Reading a nanobody interface: YodL-like protein from Falsibacillus pallidus

The target is a YodL-like protein from the bacterium Falsibacillus pallidus, and the sequence shown may be one domain of it. The binder is a nanobody, a single antibody domain that usually grips its target with three loops, CDR1, CDR2 and CDR3. Models of the two proteins together supply both the structures and the verdicts on binding here; nothing was measured in a laboratory.

Target sequence: MALMEKLKIRRALEKEMDLTLFQTPEYGQEKGYSQVYRTIISSRSHEEALNYLFKKFSVPDLMPKEFEGRFMGTGDIVLIDEYRGGQHYFQLKSGGWKKINRVHLR

Starting binder sequence: QVQLQESGGGLVQAGGSLRLSCAASGYSISRLFVGWYRQAPGKEREFVAAINIDGLPVYADSVKGRFTISRDNAKNTVYLQMNSLKPEDTAVYYCAAPKGSSPRDMYWGQGTQVTVSS

A model of the two together, with the target as the first chain:
Amino acid sequence: MALMEKLKIRRALEKEMDLTLFQTPEYGQEKGYSQVYRTIISSRSHEEALNYLFKKFSVPDLMPKEFEGRFMGTGDIVLIDEYRGGQHYFQLKSGGWKKINRVHLR
Amino acid sequence: QVQLQESGGGLVQAGGSLRLSCAASGYSISRLFVGWYRQAPGKEREFVAAINIDGLPVYADSVKGRFTISRDNAKNTVYLQMNSLKPEDTAVYYCAAPKGSSPRDMYWGQGTQVTVSS
């Protein structure tokens, strides 16, 4: 398959996703989450979108200049809103992202 | 007095290896972000590799598969193993770690020179 055809297939599989990052003020807190970043991206999967945020907020140079939150770490929550595809909540755990129920966002 | 001290730089042939160390004193770097950065003459400082606060590695695309970062909490030290070195890896390498919970306020080491000859 030619490179140009592979690129077209990849673009056709992308979905618009509205991403929201939530953090507690300090690591280890179980409540007190607030929105600290929101963006809309095109992504092929939840895993791709979550990895995008993980790299962006693990490295100071990649963070938005106006960002006032802390490094991403265990406990942080991401909402992926796919509009008609629904809302999906994920929490960062030591083994990776785990899908969670919205009620954990306290 | 908090101090980060890089070591392990030097002159090496292309394809060779070096291991950089970042030893911290004056505070613990366990469970902290620790990042390696580099700056070549006439270029902006760029991210190389980091261990995040959960101990997971993060790499720049240009070094992924060649460099490996690790942390020894007992020695309060982070290592950067650099394999398959290329001339474009030539730079002063710095380690950095946060003063507090904010990623915008960092301690920086003085740097160690890495020179890769062709």

Residues are numbered sequentially along each chain. The target's site is mostly loop, with short stretches of helix and strand. Greasy residues (F54, V59, P60, M63, F67, F71) sit beside Y27, flexible glycines and a few charges, including E26, K55 and D61. In the starting model, binder F33 in CDR1 lies against target S58, P60 and F71. In CDR2, I53 meets Y27 and G73, while D54 hydrogen-bonds to T74. In CDR3, P98 and P103 cover F71, and R104 hydrogen-bonds to the backbone of P64. Each step below edits the parent, the best design so far, which at first is this one.

1. Two CDR3 residues change in S101->N/D105->N. In the parent, S101 only grazes target R70, and D105 has no steady contact. Does the S101->N/D105->N variant bind the target more tightly than the parent does? No, the prediction is equally tight binding, and the parent stays. Neither asparagine finds a steady partner. Both positions seem to lie at the margin of the interface, so small polar swaps there probably cost little.

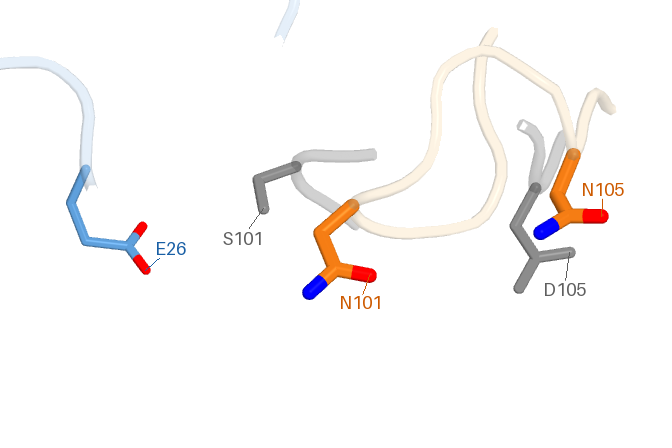
Close-up of S101->N/D105->N near target E26, with the old side chains gray, the new ones orange and the target blue. In every panel, a dashed line is a polar contact in that particular model; the text goes by what most predictions agree on, which may be fewer bonds.

2. The next edit, I53->K/Y59->H, falls in CDR2. I53 rests on target Y27 and G73; Y59 brushes K55. True or false: compared with the parent, I53->K/Y59->H changes predicted binding very little. True, and the parent stays. K53 keeps Y27 but gives up G73, D54 also leaves G73, and H59 has no steady contact. Elsewhere L56 reaches L92 and M106 reaches P60, which may offset the losses.

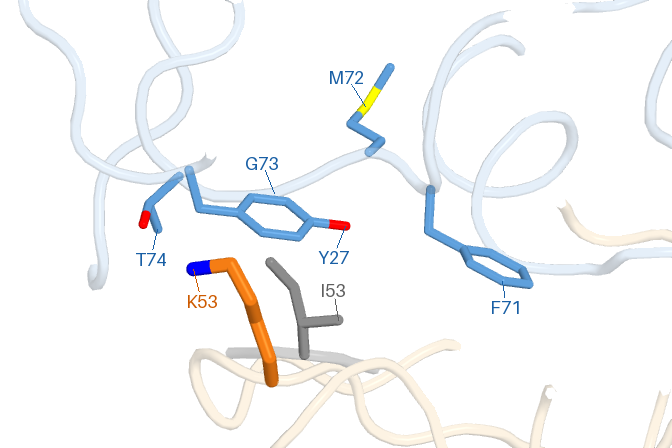
Close-up of I53->K beside target Y27, F71, M72, G73 and T74.

3. Still in CDR2, D54 lies against target G73 and T74 and hydrogen-bonds to T74, side chain and backbone alike, while V58 rests on V59. Could I trouble you to assess whether D54->K/V58->M gives a better or a worse binder? A worse one, by prediction, so the parent stays. The model settles on no trustworthy placement, so there are no new contacts to read. Swapping a negative side chain for a positive one may forfeit the T74 bonds, though V58->M could share the blame.

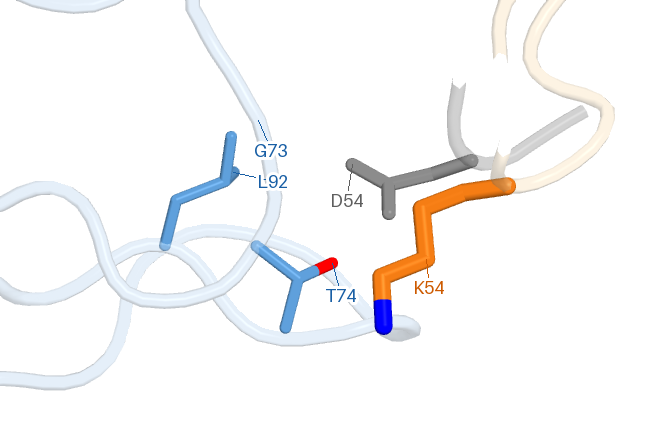
Close-up of D54->K, laid onto the earlier design's pose, near target G73, T74 and L92.

4. In CDR3, K99 touches nothing steadily and S101 grazes target R70. Does K99->Q/S101->Y reduce the binder's predicted affinity for the target? Yes, it does, and the parent stays. Yet Y101 now lies on Y27 and shares a backbone-to-backbone hydrogen bond with F71. M106 gains P60, and R104 trades its bond to the P64 backbone for a salt bridge with E68. The contacts do not explain the loss.

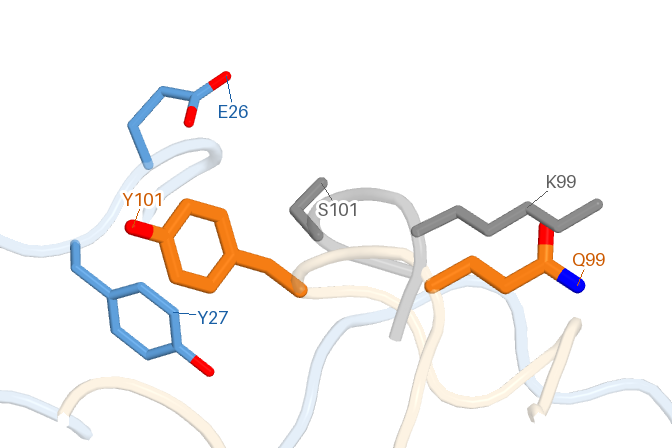
Close-up of K99->Q/S101->Y near target E26 and Y27.

5. Y59 in CDR2 brushes target K55, and R104 in CDR3 hydrogen-bonds to the backbone of P64. Does the Y59->H/R104->E variant bind the target more tightly than the parent does? No, less tightly, according to the prediction, and the parent stays. Again the model offers no dependable pose. Y59->H was harmless alongside I53->K, so R104->E is the likelier culprit. Its reversed charge may not suit this spot, but the pairing leaves that unproven.

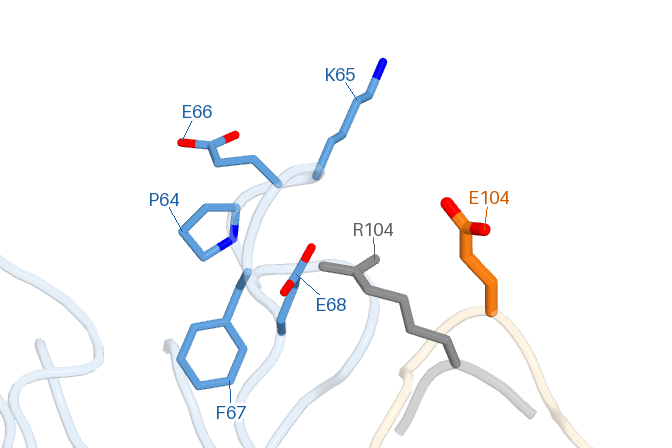
Close-up of R104->E, laid onto the earlier design's pose, near target P64, K65, E66, F67 and E68.

6. The same arginine changes again, now with its CDR3 neighbor: S101->R/R104->A. S101 grazes target R70; R104 holds the P64 backbone. True or false: compared with the parent, this edit changes predicted binding very little. False; binding is expected to deteriorate, and the parent stays. R101 forms a salt bridge with E26 and a hydrogen bond to the backbone of P25, but A104 touches nothing steadily and I53 leaves G73. The new charge pair apparently does not repay what is lost.

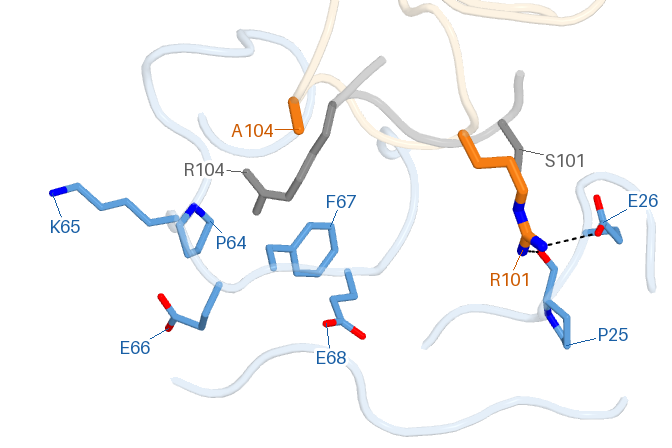
Close-up of S101->R/R104->A near target P25, E26, P64, K65, E66, F67 and E68.

7. Here Y59->D in CDR2 joins S101->T in CDR3. The old residues only graze the target, at K55 and R70 respectively. Could I trouble you to assess whether Y59->D/S101->T gives a better or a worse binder? Neither; it is predicted to stay comparable, and the parent stays. D59 hydrogen-bonds to K55 through its own backbone rather than its acidic side chain. T101 has no steady contact, and M106 gains P60. Light contacts at both positions probably leave little to lose.

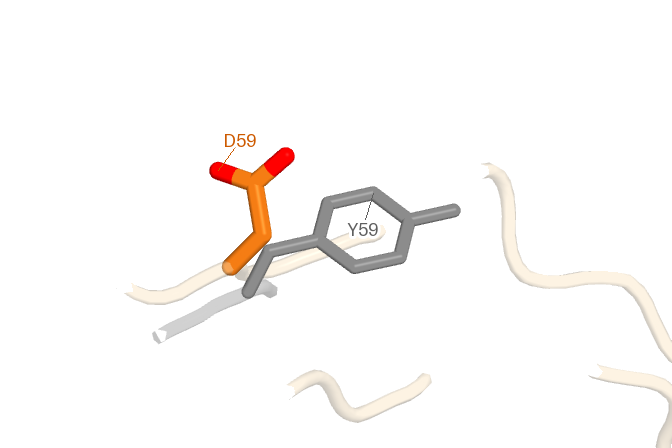
Close-up of Y59->D, with no target residue close enough to be drawn.

8. F33 in CDR1 lies against target S58, P60 and F71, while R104 in CDR3 bonds to the P64 backbone. Does F33->N/R104->F reduce the binder's predicted affinity for the target? Yes, and by a large margin; the parent stays. No reliable pose emerges. Putting a small polar side chain where an aromatic ring met greasy residues is a plausible cause, but the pair alone cannot separate N33 from F104.

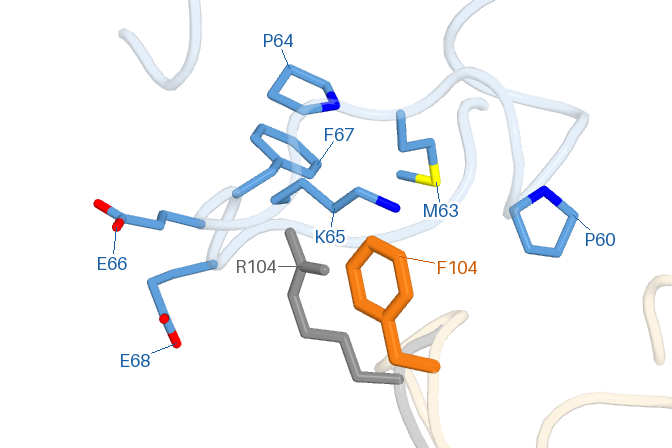
Close-up of R104->F near target P60, M63, P64, K65, E66, F67 and E68.

9. R104->F returns, this time beside a CDR2 edit, I53->V. I53 rests on target Y27 and G73, and R104 bonds to the P64 backbone. Does the I53->V/R104->F variant bind the target more tightly than the parent does? Yes, more tightly, by prediction, and it becomes the new parent. F104 settles among P60, M63 and F67, and V53 meets Y27 and F71. Y37 gains a hydrogen bond to D61 and M106 gains F71, while L56 loses F54. A ring among greasy neighbors is a likely benefit, though V53 may contribute.

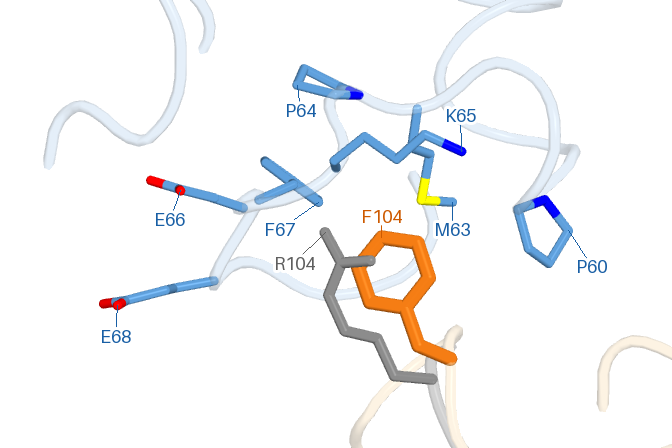
Close-up of R104->F near target P60, M63, P64, K65, E66, F67 and E68.

10. In this parent, F33 lies on target P60 and F71, and F104 on P60, M63 and F67. True or false: compared with the parent, F33->I/F104->I changes predicted binding very little. False; binding is predicted to deteriorate, and the parent stays. The pose shifts. I33 keeps only F71, I104 finds nothing steady, Y37 loses D61 and V53 loses Y27. L56 gains F54 and L92, and V58 gains K55. Isoleucine is greasy but not aromatic, so greasiness alone may not be enough here.

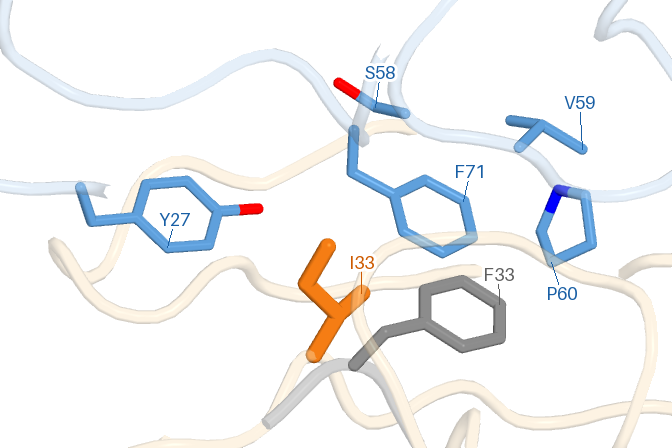
Close-up of F33->I near target Y27, S58, V59, P60 and F71.

11. F33, on target P60 and F71, is edited together with Y59, which has no steady contact in this parent. Could I trouble you to assess whether F33->P/Y59->G gives a better or a worse binder? A worse one, the prediction says, and the parent stays. P33 keeps F71 but not P60, and G59 brushes K55. F104 leaves P60 for K65, V53 loses F71, and Y37 loses its bond to D61. V58 picks up F54 and K55. The smaller, non-aromatic proline probably covers less of the greasy patch.

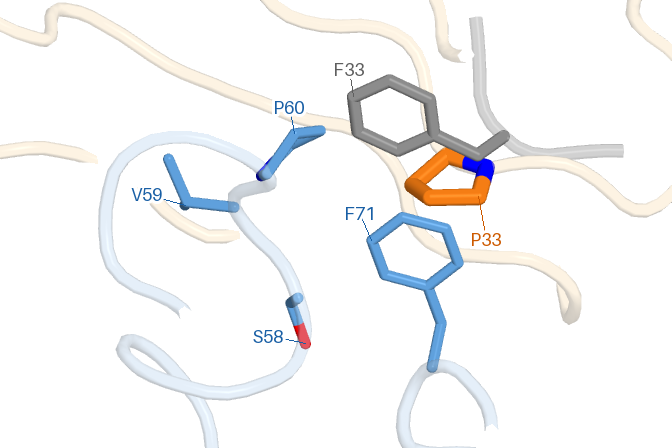
Close-up of F33->P near target S58, V59, P60 and F71.

12. V53 in CDR2 rests on target Y27 and F71, and F104 in CDR3 on P60, M63 and F67. Does V53->N/F104->W reduce the binder's predicted affinity for the target? Yes, greatly, and the parent stays. The model finds no convincing pose. Asparagine is polar where valine was greasy, and tryptophan is bulkier than phenylalanine; either could be at fault.

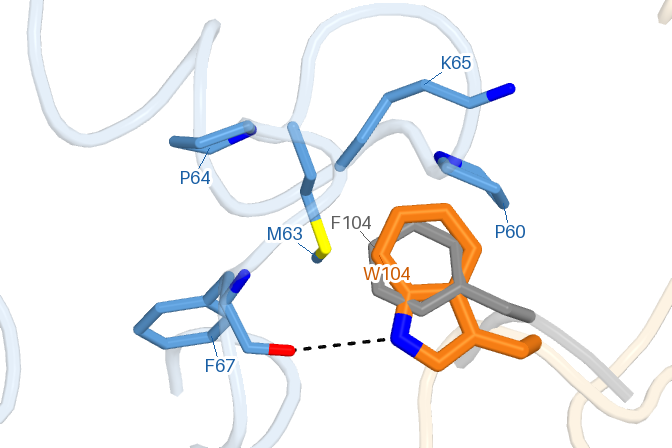
Close-up of F104->W near target P60, M63, P64, K65 and F67.

13. A smaller change at 104 comes with one at 59, which still lacks a steady contact; F104 lies on target P60, M63 and F67. Does the Y59->F/F104->Y variant bind the target more tightly than the parent does? No, less tightly, by prediction, and the parent stays. Y104 hydrogen-bonds to the backbone of P64 and F67 and still touches F67, but leaves P60 and M63. F59 brushes K55, F33 gains S58, V58 gains F54, and Y37 loses D61. Tyrosine's extra polar group may sit poorly in a greasy setting.

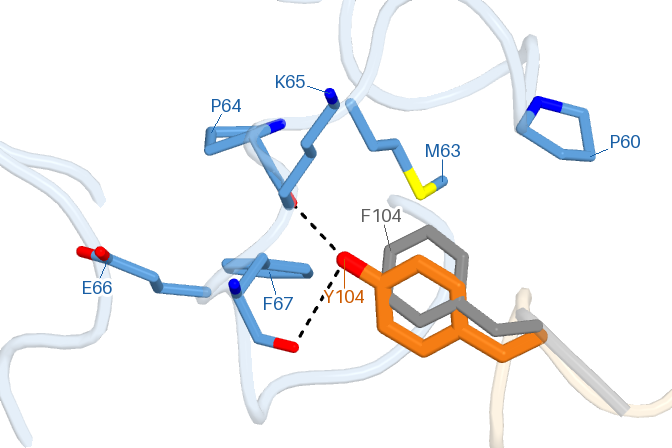
Close-up of F104->Y near target P60, M63, P64, K65, E66 and F67.

14. F33 in CDR1 lies on target P60 and F71, and S101 in CDR3 grazes R70. True or false: compared with the parent, F33->R/S101->N changes predicted binding very little. False; binding is predicted to improve, and this variant becomes the parent. The pose shifts. R33 lies on Y27 and F71, and N101 skims G69 and R70. Y37 trades D61 for P60 and the backbone of S58, and F47 trades V59 for F54. A long, positive side chain can sit well against aromatic rings, which may help, but the pairing and the shift blur the credit.

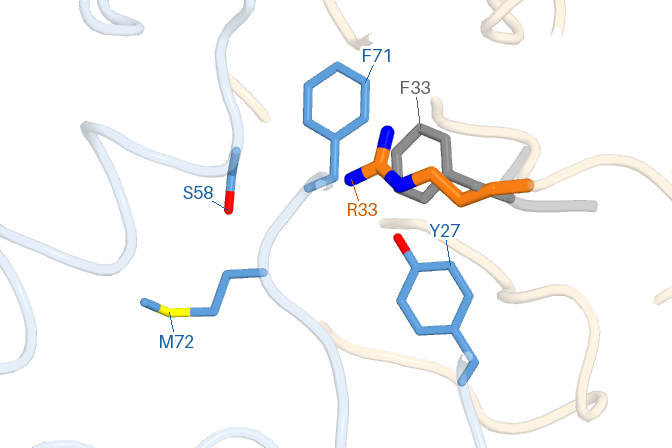
Close-up of F33->R, with the old binder laid onto the new pose, near target Y27, S58, F71 and M72.

15. V53 in CDR2 now rests on target Y27, and P98 in CDR3 on F71. Could I trouble you to assess whether V53->P/P98->A gives a better or a worse binder? A better one, the prediction says, and it becomes the parent. P53 still meets Y27 and A98 still meets F71; the one addition is D54 against G28. So little changes that the contacts barely account for the gain. Proline's stiffness may help hold the loop, but that is a guess.

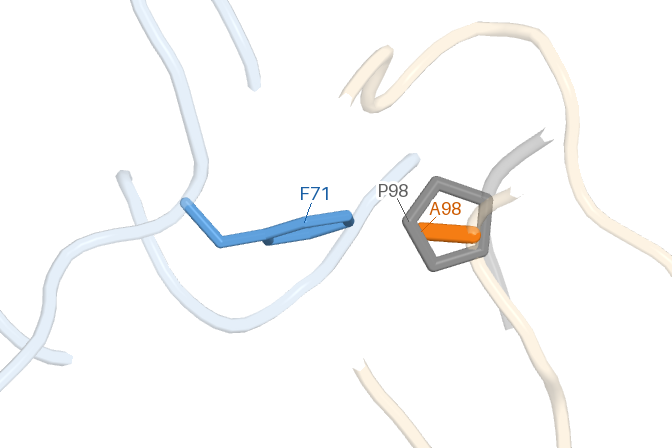
Close-up of P98->A near target F71.

16. R33 in CDR1 lies on target F71, and L56 in CDR2 on T74. Does R33->I/L56->Y reduce the binder's predicted affinity for the target? Yes, severely, and the parent stays. No trustworthy pose comes out. Isoleucine removes the positive charge near F71, and tyrosine is bulkier than leucine; the pair does not show which matters more.

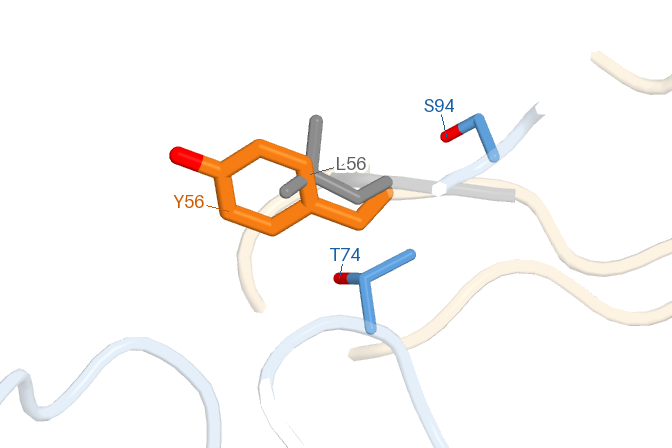
Close-up of L56->Y, laid onto the earlier design's pose, near target T74 and S94.

17. P57 in CDR2 lies against target S94 and hydrogen-bonds to it through its own backbone; K99 in CDR3 touches nothing steadily. Does the P57->T/K99->R variant bind the target more tightly than the parent does? No, far less tightly, by prediction, and the parent stays. T57 and R99 both lack steady contacts. R33 takes over the bond to the S58 backbone that Y37 loses, N52 bonds to the backbone of M72, and F47 moves from F54 and S58 to V59. Losing the S94 anchor is the likeliest reason.

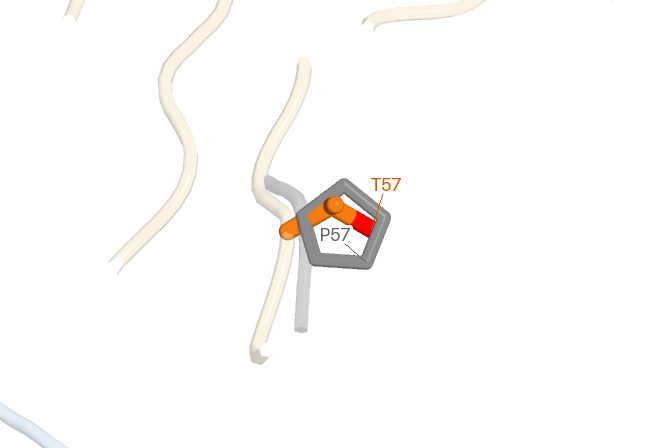
Close-up of P57->T, with the old binder laid onto the new pose and no target residue close enough to be drawn.

18. R33 in CDR1 lies on target F71, and M106 in CDR3 on P60 and F71. True or false: compared with the parent, R33->H/M106->F changes predicted binding very little. False; binding is predicted to deteriorate badly, and the parent stays. The pose shifts. H33 meets S58 and F71 and bonds to the S58 backbone, while F106 keeps P60 only. D54 hydrogen-bonds to T74 again, but Y37 loses S58 and P60, and F47 swaps F54 for V59. Perhaps the shorter histidine cannot stand in for arginine, though M106->F is an equal suspect.

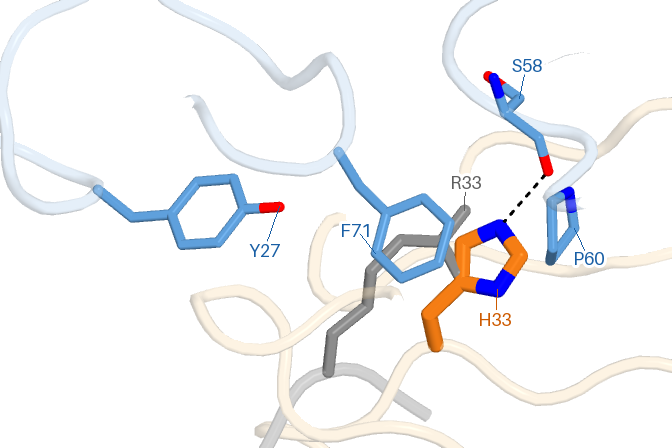
Close-up of R33->H near target Y27, S58, P60 and F71.

19. D54 in CDR2 lies on target Y27 and G28, and F104 in CDR3 on F67. Could I trouble you to assess whether D54->V/F104->Y gives a better or a worse binder? A worse one, by prediction, and the parent stays. V54 keeps Y27 but not G28, and Y104 hydrogen-bonds to the F67 backbone instead of lying on the ring. N101 gains hydrogen bonds to the F71 backbone and K64 meets G95, while W108 loses P60. The added polar bonds evidently do not make up for the rest.

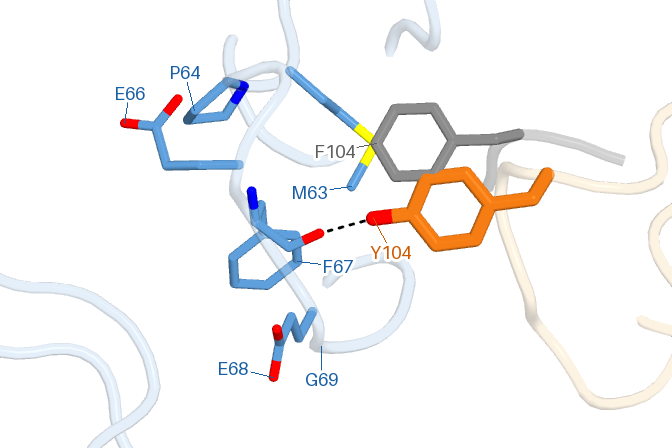
Close-up of D54->V/F104->Y near target M63, P64, E66, F67, E68 and G69.

The best design overall is therefore the variant from step 15, predicted to bind far more tightly than the starting binder and modelled with a confident interface.

Final binder sequence: QVQLQESGGGLVQAGGSLRLSCAASGYSISRLRVGWYRQAPGKEREFVAAINPDGLPVYADSVKGRFTISRDNAKNTVYLQMNSLKPEDTAVYYCAAAKGNSPFDMYWGQGTQVTVSS

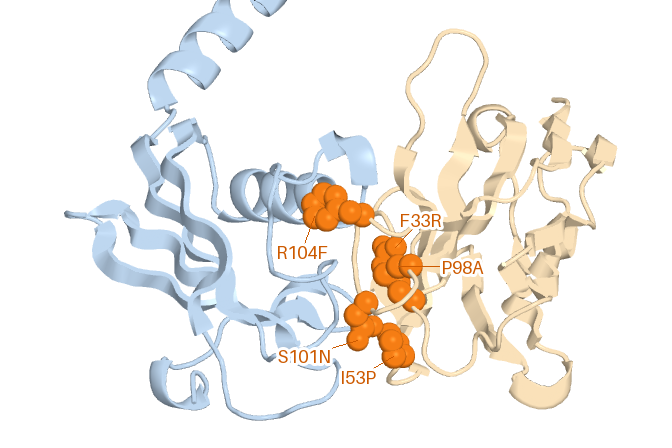
The whole final complex, with the target pale blue, the binder pale orange and the side chains that differ from the start shown as orange spheres.

What does this target want from a binder? The predictions favor greasy and aromatic cover over its exposed greasy patch, framed by a few well-placed polar contacts. At 104, they favor phenylalanine against F67: alanine, glutamate, isoleucine, tyrosine and tryptophan all fare worse, always with a companion edit. Even F104 fails beside N33, so it needs suitable company. At 33, arginine against F71 does best, while asparagine, isoleucine, proline and histidine sit in weaker variants, again never alone. At 53, a compact, greasy residue facing Y27 is favored, with proline in the best design; lysine was tolerated early on, and asparagine came with a collapse.

Several positions look best left alone, each on paired evidence: D54, L56, P57 with its S94 anchor, V58 and M106. Positions 59 and 101 are more forgiving. Small polar residues at 101 do no visible harm, whereas tyrosine and arginine there accompany losses. The broadest caution is that a new salt bridge or hydrogen bond does not guarantee a better prediction, especially when it comes at the expense of the greasy contacts around P60, F67 and F71.